# Shaping a minibinder against dihydrolipoyl dehydrogenase

A phenylalanine on a β-strand is the only aromatic residue in this binding site on bacterial dihydrolipoyl dehydrogenase. The site's strands also carry valines, a leucine and a cysteine, while its loops and helices supply most of the charges.

Target sequence: MDYRLLMSVVFSDPQAAVVGLTEQEAKARNIPVIAAGYPFNDHESMIMDVRDGFVKLLADPRTGEILGGCCVGPHGGELIHEVTVAMAKRMTVAEFAATPHYHPTLAEIWTYPAEELAERVAG

Starting binder, 66 residues: GLPYRFTVDGVEFATDNEELAREGKAVLKILAAWFIDPSPEELARLFRDLYSKQFKGARLRVLRRR

This is the structural model for those sequences.
Amino acid sequence: MDYRLLMSVVFSDPQAAVVGLTEQEAKARNIPVIAAGYPFNDHESMIMDVRDGFVKLLADPRTGEILGGCCVGPHGGELIHEVTVAMAKRMTVAEFAATPHYHPTLAEIWTYPAEELAERVAG
Amino acid sequence: GLPYRFTVDGVEFATDNEELAREGKAVLKILAAWFIDPSPEELARLFRDLYSKQFKGARLRVLRRR
Repeated sequence: MDYRLLMSVVFSDPQAAVVGLTEQEAKARNIPVIAAGYPFNDHESMIMDVRDGFVKLLADPRTGEILGGCCVGPHGGELIHEVTVAMAKRMTVAEFAATPHYHPTLAEIWTYPAEELAERVAG
Repeated sequence: GLPYRFTVDGVEFATDNEELAREGKAVLKILAAWFIDPSPEELARLFRDLYSKQFKGARLRVLRRR
């Protein structure tokens, strides 16, 4: 089994789903990473808080390779799988953000942290 | 009281909801792993904000760190 692709899903409401390296694990092991998140409740015309959930991505700051992901929100166990597939192919956040995400879908939420991280990747 | 106790990463939590003590442990572990150095109280607040509908009326307190 390739443990860098290990997923966990808690079927709570909202669901909590993760794949790969966590932010705390990277800190504890002194692995250089960049991280970005985005709330599900960032609706342009609505007052929202984090109560609807969030996503986060973790990437290599030099290469942009996706190292991990977290989704706490609606259908989190389904949403995490596109991150796992991207990681299986060692995709970068730039490649992931450039991949079409249909509007509107829940899955488009991933483009926001991916775009932010792509801008932060060194060279 | 808060008779149901559980531990996440050396922090003890107490709740009056048995399901929260069982299912919430796994969620709190995920939340702790994906935020930079949250205090136990910050984790509890985040959990309550996210899961108040699932565990309506349930209480969650931080008891101590280990």

All structures and binding effects here are computed estimates that only experiments could confirm. The binder meets the target mainly through two helices and the loop between them. Each mutant is compared with its parent, the best design so far, and its changes carry forward only if it ranks higher.

## The two helices and their linking loop

What happens when I30F and W34H in the first helix join Y51A and Q54N in the second? The mutant ranks far worse. In the parent, binder Ile30 and Trp34 cover target strand residues including Ala16, Val18 and Cys70, while binder Tyr51 and Gln54 hydrogen-bond to the target's Ser12–Pro14 loop. The mutant cannot be placed reliably on the target, and no single change can be blamed.

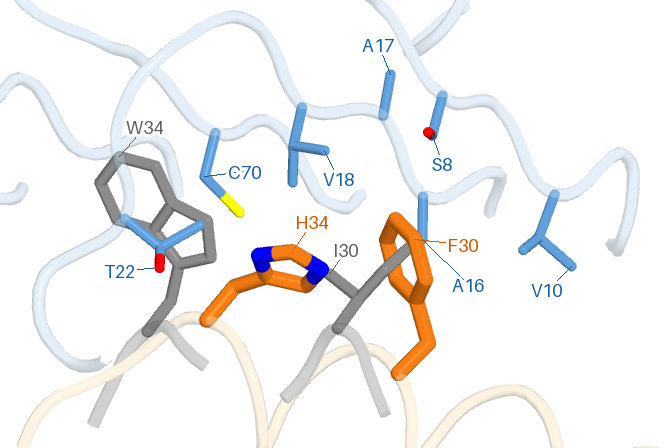
W34H and I30F near target Ala16, Val18 and Cys70, with old side chains gray, new ones orange and target residues blue. Only one of the repeated predictions is pictured each time, with dashes for its possible hydrogen bonds; the text goes by what most predictions agree on, which may be fewer bonds.

How about I36P in the linking loop with D49R in the second helix? This pair ranks better and becomes the parent. Binder Pro36 only grazes target Glu23, which isoleucine had rested against. Binder Arg49 lies along target Asp49 and Arg51 and hydrogen-bonds to the backbone of the former, whereas the old aspartate hardly reached Arg51. Arginine's reach may outweigh the nearby like charge, though proline could also contribute.

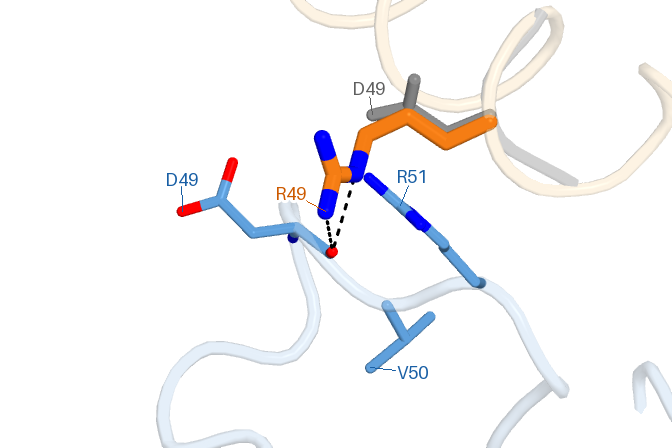
D49R beside target Asp49, Val50 and Arg51.

What do V27F in the first helix and E42V in the second do? Together they rank far lower. Binder Val27 had touched target Val10, and binder Glu42 target Met48, but now no dependable complex emerges. The ring may be too bulky for valine's place, although its effect is not isolated.

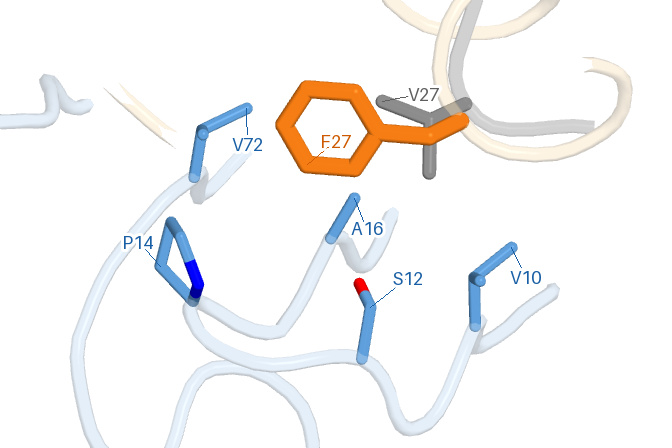
V27F with target Val10, Ser12 and Ala16.

How does L31P, in the first helix, fare alone? It ranks far worse. The parent's Leu31 rests against target Phe54, and the mutant has no convincing bound arrangement. Proline lacks both leucine's reach and the backbone hydrogen that a helix uses for bonding, so it probably disturbs the helix as well as the contact.

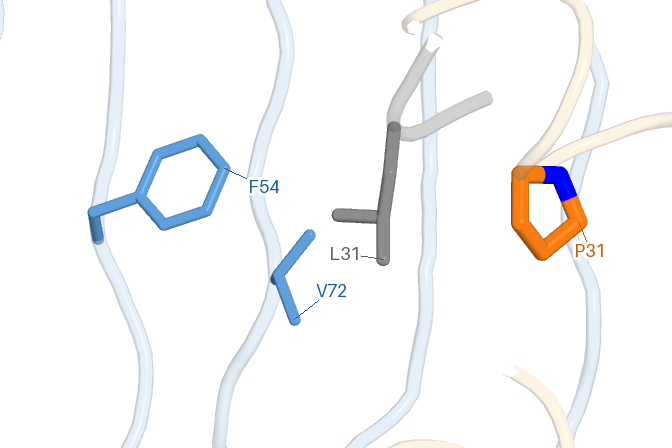
L31P near target Phe54 and Val72.

What follows from combining D9E, A32L, F35A and R49E? The mutant ranks lower. In the binder's linking loop, Ala35 gives up phenylalanine's hydrophobic contacts with target Ile47, Met48 and Phe54. Binder Glu9, in an earlier loop, loses a hydrogen bond to target Gln24, and binder Glu49 holds none of arginine's contacts. Binder Leu32 skims Gln24, as alanine did. Any of the losses could matter.

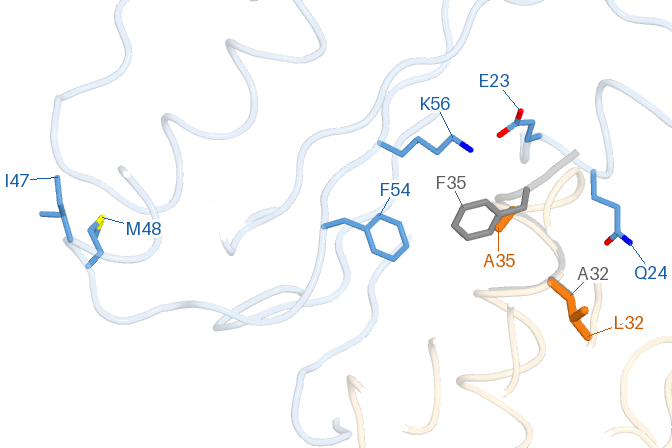
F35A and A32L with target Gln24, Ile47, Met48 and Phe54.

What if Y51H exchanges one ring for another in the second helix? The result ranks far worse. Binder Tyr51 fits against target Ser12, Asp13, Pro14 and Val72, hydrogen-bonding to Ser12 and the Pro14 backbone. With histidine, the binder's placement becomes uncertain. The shorter side chain probably cannot provide that packing and those bonds at once.

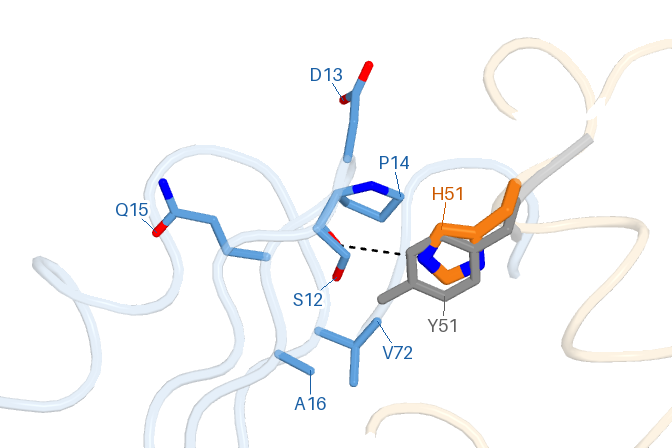
Y51H with target Ser12, Asp13, Pro14 and Val72.

Where does A33S, near the end of the first helix, land when paired with R49D? It ranks lower than the parent. Binder Ser33 keeps the backbone hydrogen bonds to target Glu23 and Gln24 and adds a bond to Gln24. Binder Asp49, however, merely brushes target Arg51, and binder Trp34 loses target Val18. The added bond apparently does not repay the losses.

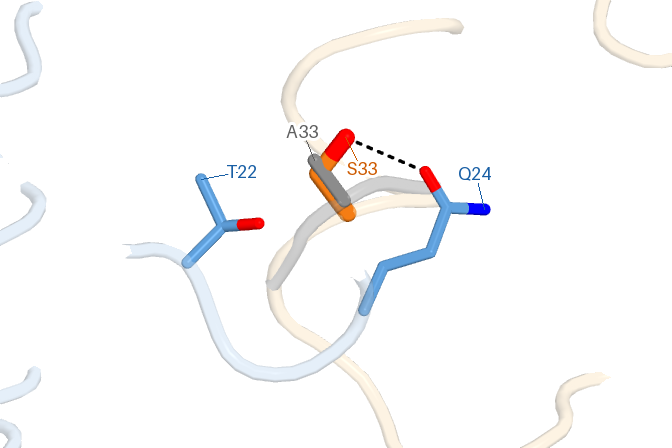
A33S beside target Thr22 and Gln24.

## The surface around target Met48, Phe54 and Val72

How do the loop changes D9R and F35H combine with E42Q and L46M in the second helix? They rank far lower, with no trustworthy model of the complex. The parent's Phe35, Glu42 and Leu46 all touch target Met48, and its Asp9 bonds to target Gln24. Polar histidine may suit the greasy patch around Met48 poorly, but the other changes cloud that reading.

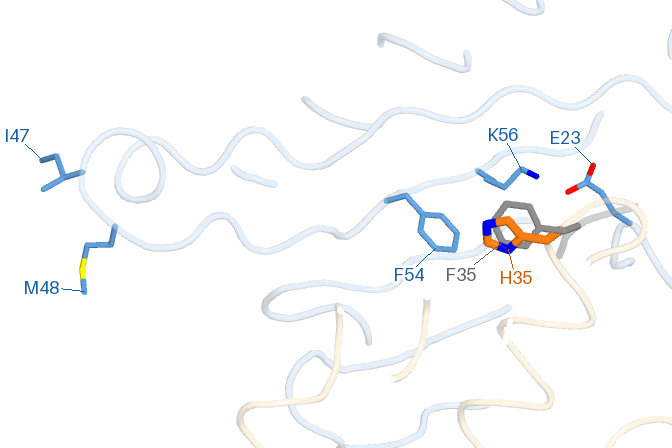
F35H near target Ile47, Met48 and Phe54.

And F35Y together with R49M? This mutant ranks far worse. Binder Tyr35 makes only glancing contact with target Glu23 and Phe54, binder Met49 finds no lasting partner, and binder positions 35, 42 and 46 all let go of target Met48. Tyrosine's hydroxyl may be hard to bury there, though losing arginine could matter too.

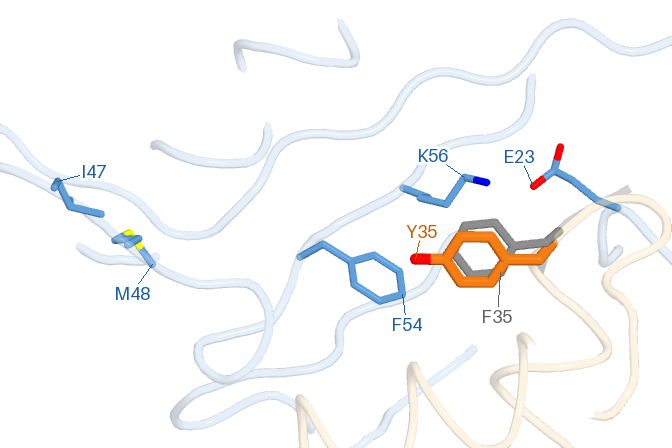
F35Y with target Glu23, Ile47, Met48 and Phe54.

What does L50W do by itself in the second helix? It ranks far lower. Binder Leu50 had nestled against target Val50, Arg51 and Val72, whereas tryptophan lies against Asp52, Gly53 and Phe54. Binder Phe35 also loses target Ile47 and Met48, suggesting that the large ring disrupts the neighboring fit.

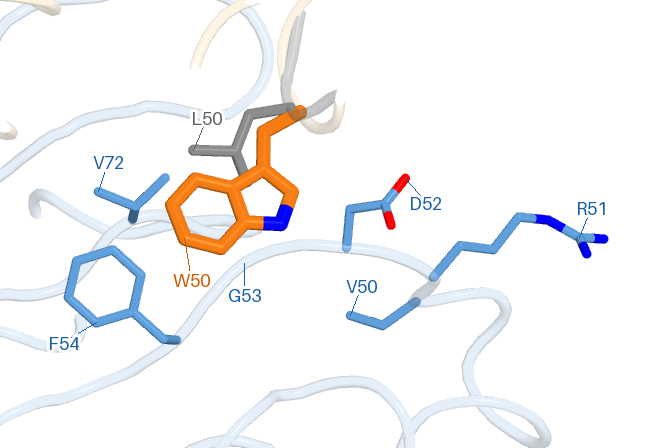
L50W among target Val50, Asp52, Phe54 and Val72.

Does the picture shift when V27N, A33K and P38V accompany L50W? The mutant again ranks far worse, and its position on the target is unresolved. Polar side chains replace binder Val27 and Ala33, which had met target Val10 and Thr22, while the binder's loop residue Pro38 had no stable contact. L50W is costly alone, so the others' roles remain unclear.

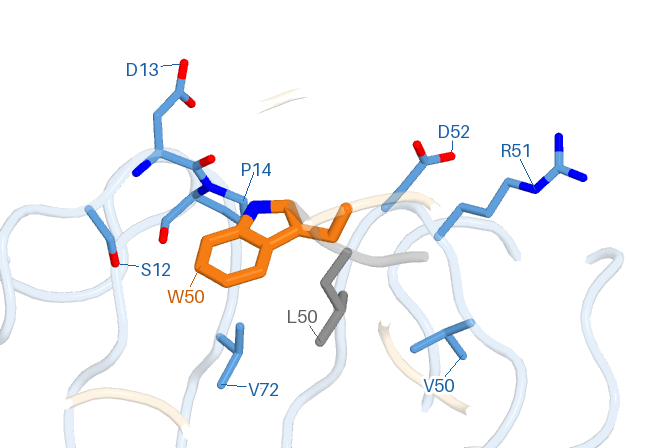
L50W near target Val50, Arg51 and Val72, with the mutant laid onto the parent's pose.

What about L50D, a small, charged replacement? It too ranks far lower. Binder Asp50 still touches target Val72 and hydrogen-bonds to the Gly53 backbone, but binder Val27 loses target Val10, and binder Phe35 loses target Ile47 and Met48. Taken with tryptophan, this suggests that the position favors a hydrophobic side chain of moderate size.

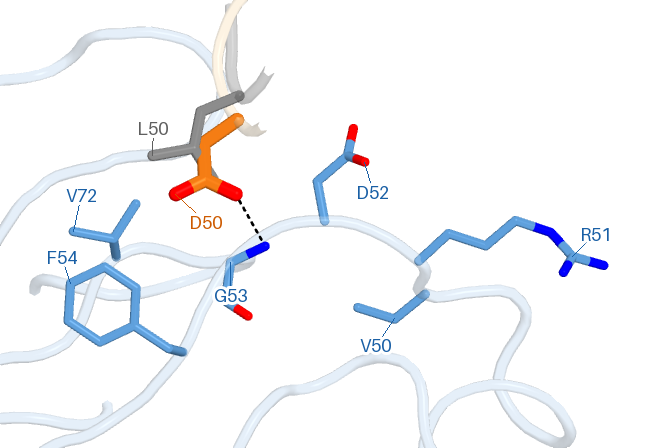
L50D with target Val50, Gly53 and Val72.

## The target's strands and its Arg51–Asp52 loop

What comes of W34M at the end of the first helix? It ranks higher and is carried forward. Binder Trp34 had spread across target residues including Val18, Thr22, Leu58 and Cys70. Methionine keeps Val18 and Cys70, adds Phe54 and Val72, and retains the bond from its own backbone to target Lys56. Binder Ile30 gains contacts, while binder Val27 and Leu31 lose theirs. A flexible hydrophobic chain may let the helix settle more comfortably onto the strands.

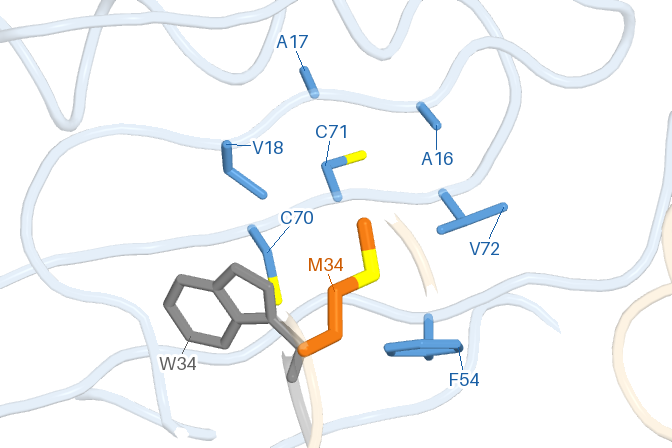
W34M among target Val18, Phe54, Cys70 and Val72.

How do A32E in the first helix and L46F in the second compare with this parent? They rank far worse. Binder Glu32 now presses against target Gln24, and binder Phe46 against target Phe54, both previously faint contacts, while binder Ile30 loses target Ala17. These contacts do not explain so large a drop.

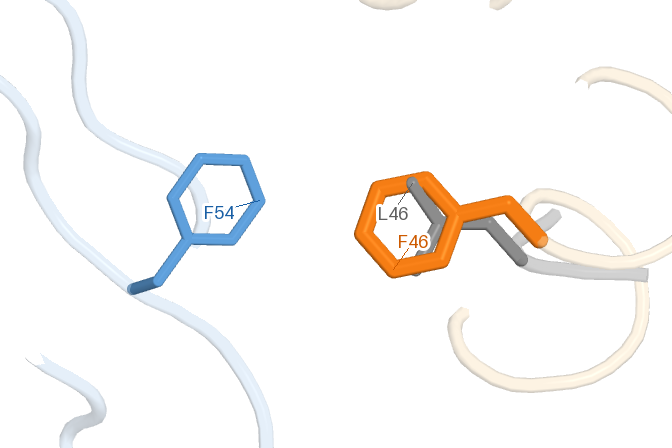
L46F beside target Phe54.

What is the effect of A26E in the first helix with S52R in the second? The mutant ranks about the same, so the parent stays. Unlike serine, binder Arg52 reaches the target, forming a salt bridge with Asp52 and a hydrogen bond to the backbone of like-charged Arg51. Binder Glu26 loosens alanine's contact with target Val10. A gain and a loss may be cancelling.

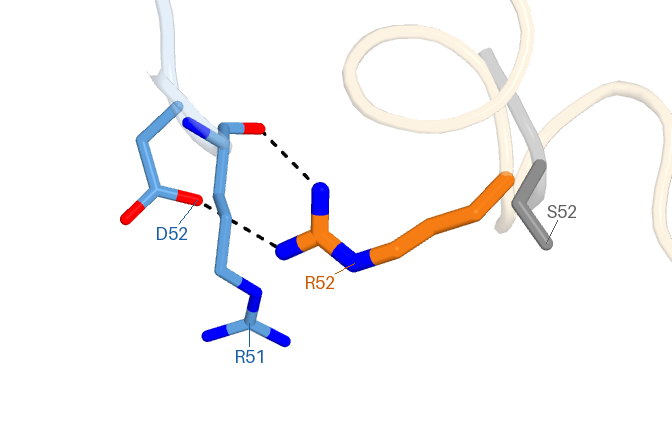
S52R beside target Arg51 and Asp52.

What if S52R comes instead with E23I, P38S and K53R? This combination ranks better and becomes the parent. None of the replaced residues held a steady contact. Now binder Arg52 and Arg53 both form salt bridges with target Asp52, Ile23 in the binder's first helix meets target Ser12, and Ser38 in its loop brushes target Met48. Charge pairing plausibly helps, but the credit belongs to the group.

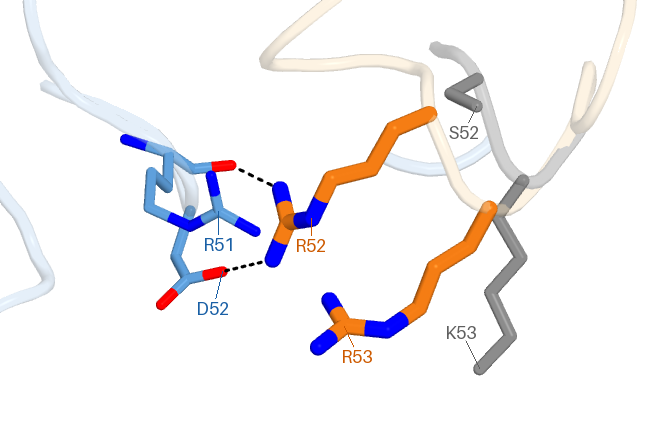
S52R and K53R with target Arg51 and Asp52.

How does V27M fare alongside R52D? The pair ranks far lower. Binder Met27 keeps target Val10 and Ala16 and adds Ser12, but binder Ile23 and Ala26 lose their contacts. Aspartate at binder position 52 forfeits arginine's salt bridge and hydrogen bond. Repulsion from target Asp52 and crowding by methionine are both possible causes.

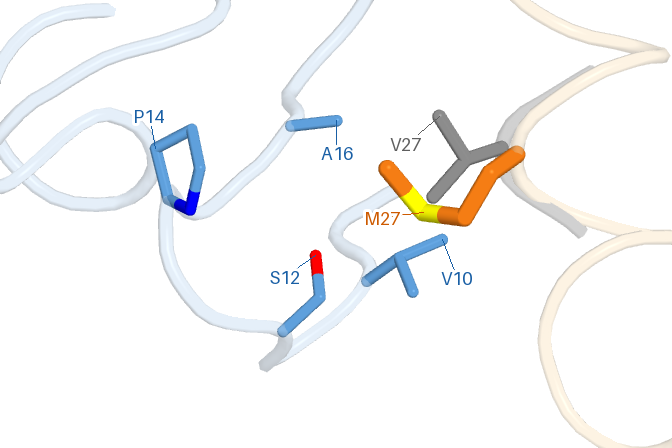
V27M with target Val10, Ser12 and Ala16.

## The whole interface

The best design carries E23I, W34M, I36P, P38S, D49R, S52R and K53R. It ranks far better than the start, and its interface is predicted with confidence.

Final sequence: GLPYRFTVDGVEFATDNEELARIGKAVLKILAAMFPDSSPEELARLFRRLYRRQFKGARLRVLRRR

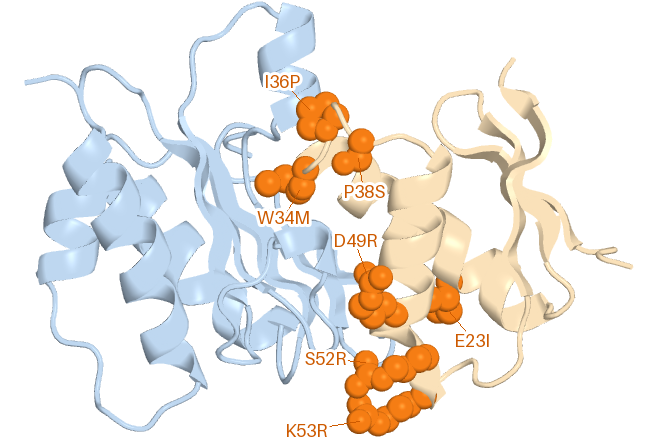
The final complex, with the target pale blue, the binder pale orange and side chains that differ from the start as orange spheres.

The predictions favor a binder that lays moderately sized hydrophobic side chains across the target's strands and bonds to the flanking loops. Single changes give the firmest guidance: keep binder Leu31 against target Phe54, binder Leu50 against target Val72 and binder Tyr51 at the target's Ser12–Pro14 loop, and prefer methionine to tryptophan at binder position 34, near target Cys70.

Combined changes more tentatively favor compact nonpolar residues at binder positions 27, 30 and 33, and phenylalanine at 35 for target Ile47 and Met48. They also support arginines at binder positions 49, 52 and 53, facing the target's Asp49–Asp52 stretch.

On the binder, the predictions argue against proline at 31, a bulky or acidic residue at 50 and histidine at 51, and less certainly against polar rings at 35 and acids at 49 or 52. An added contact is not enough to improve predicted binding, so check what its neighbors give up.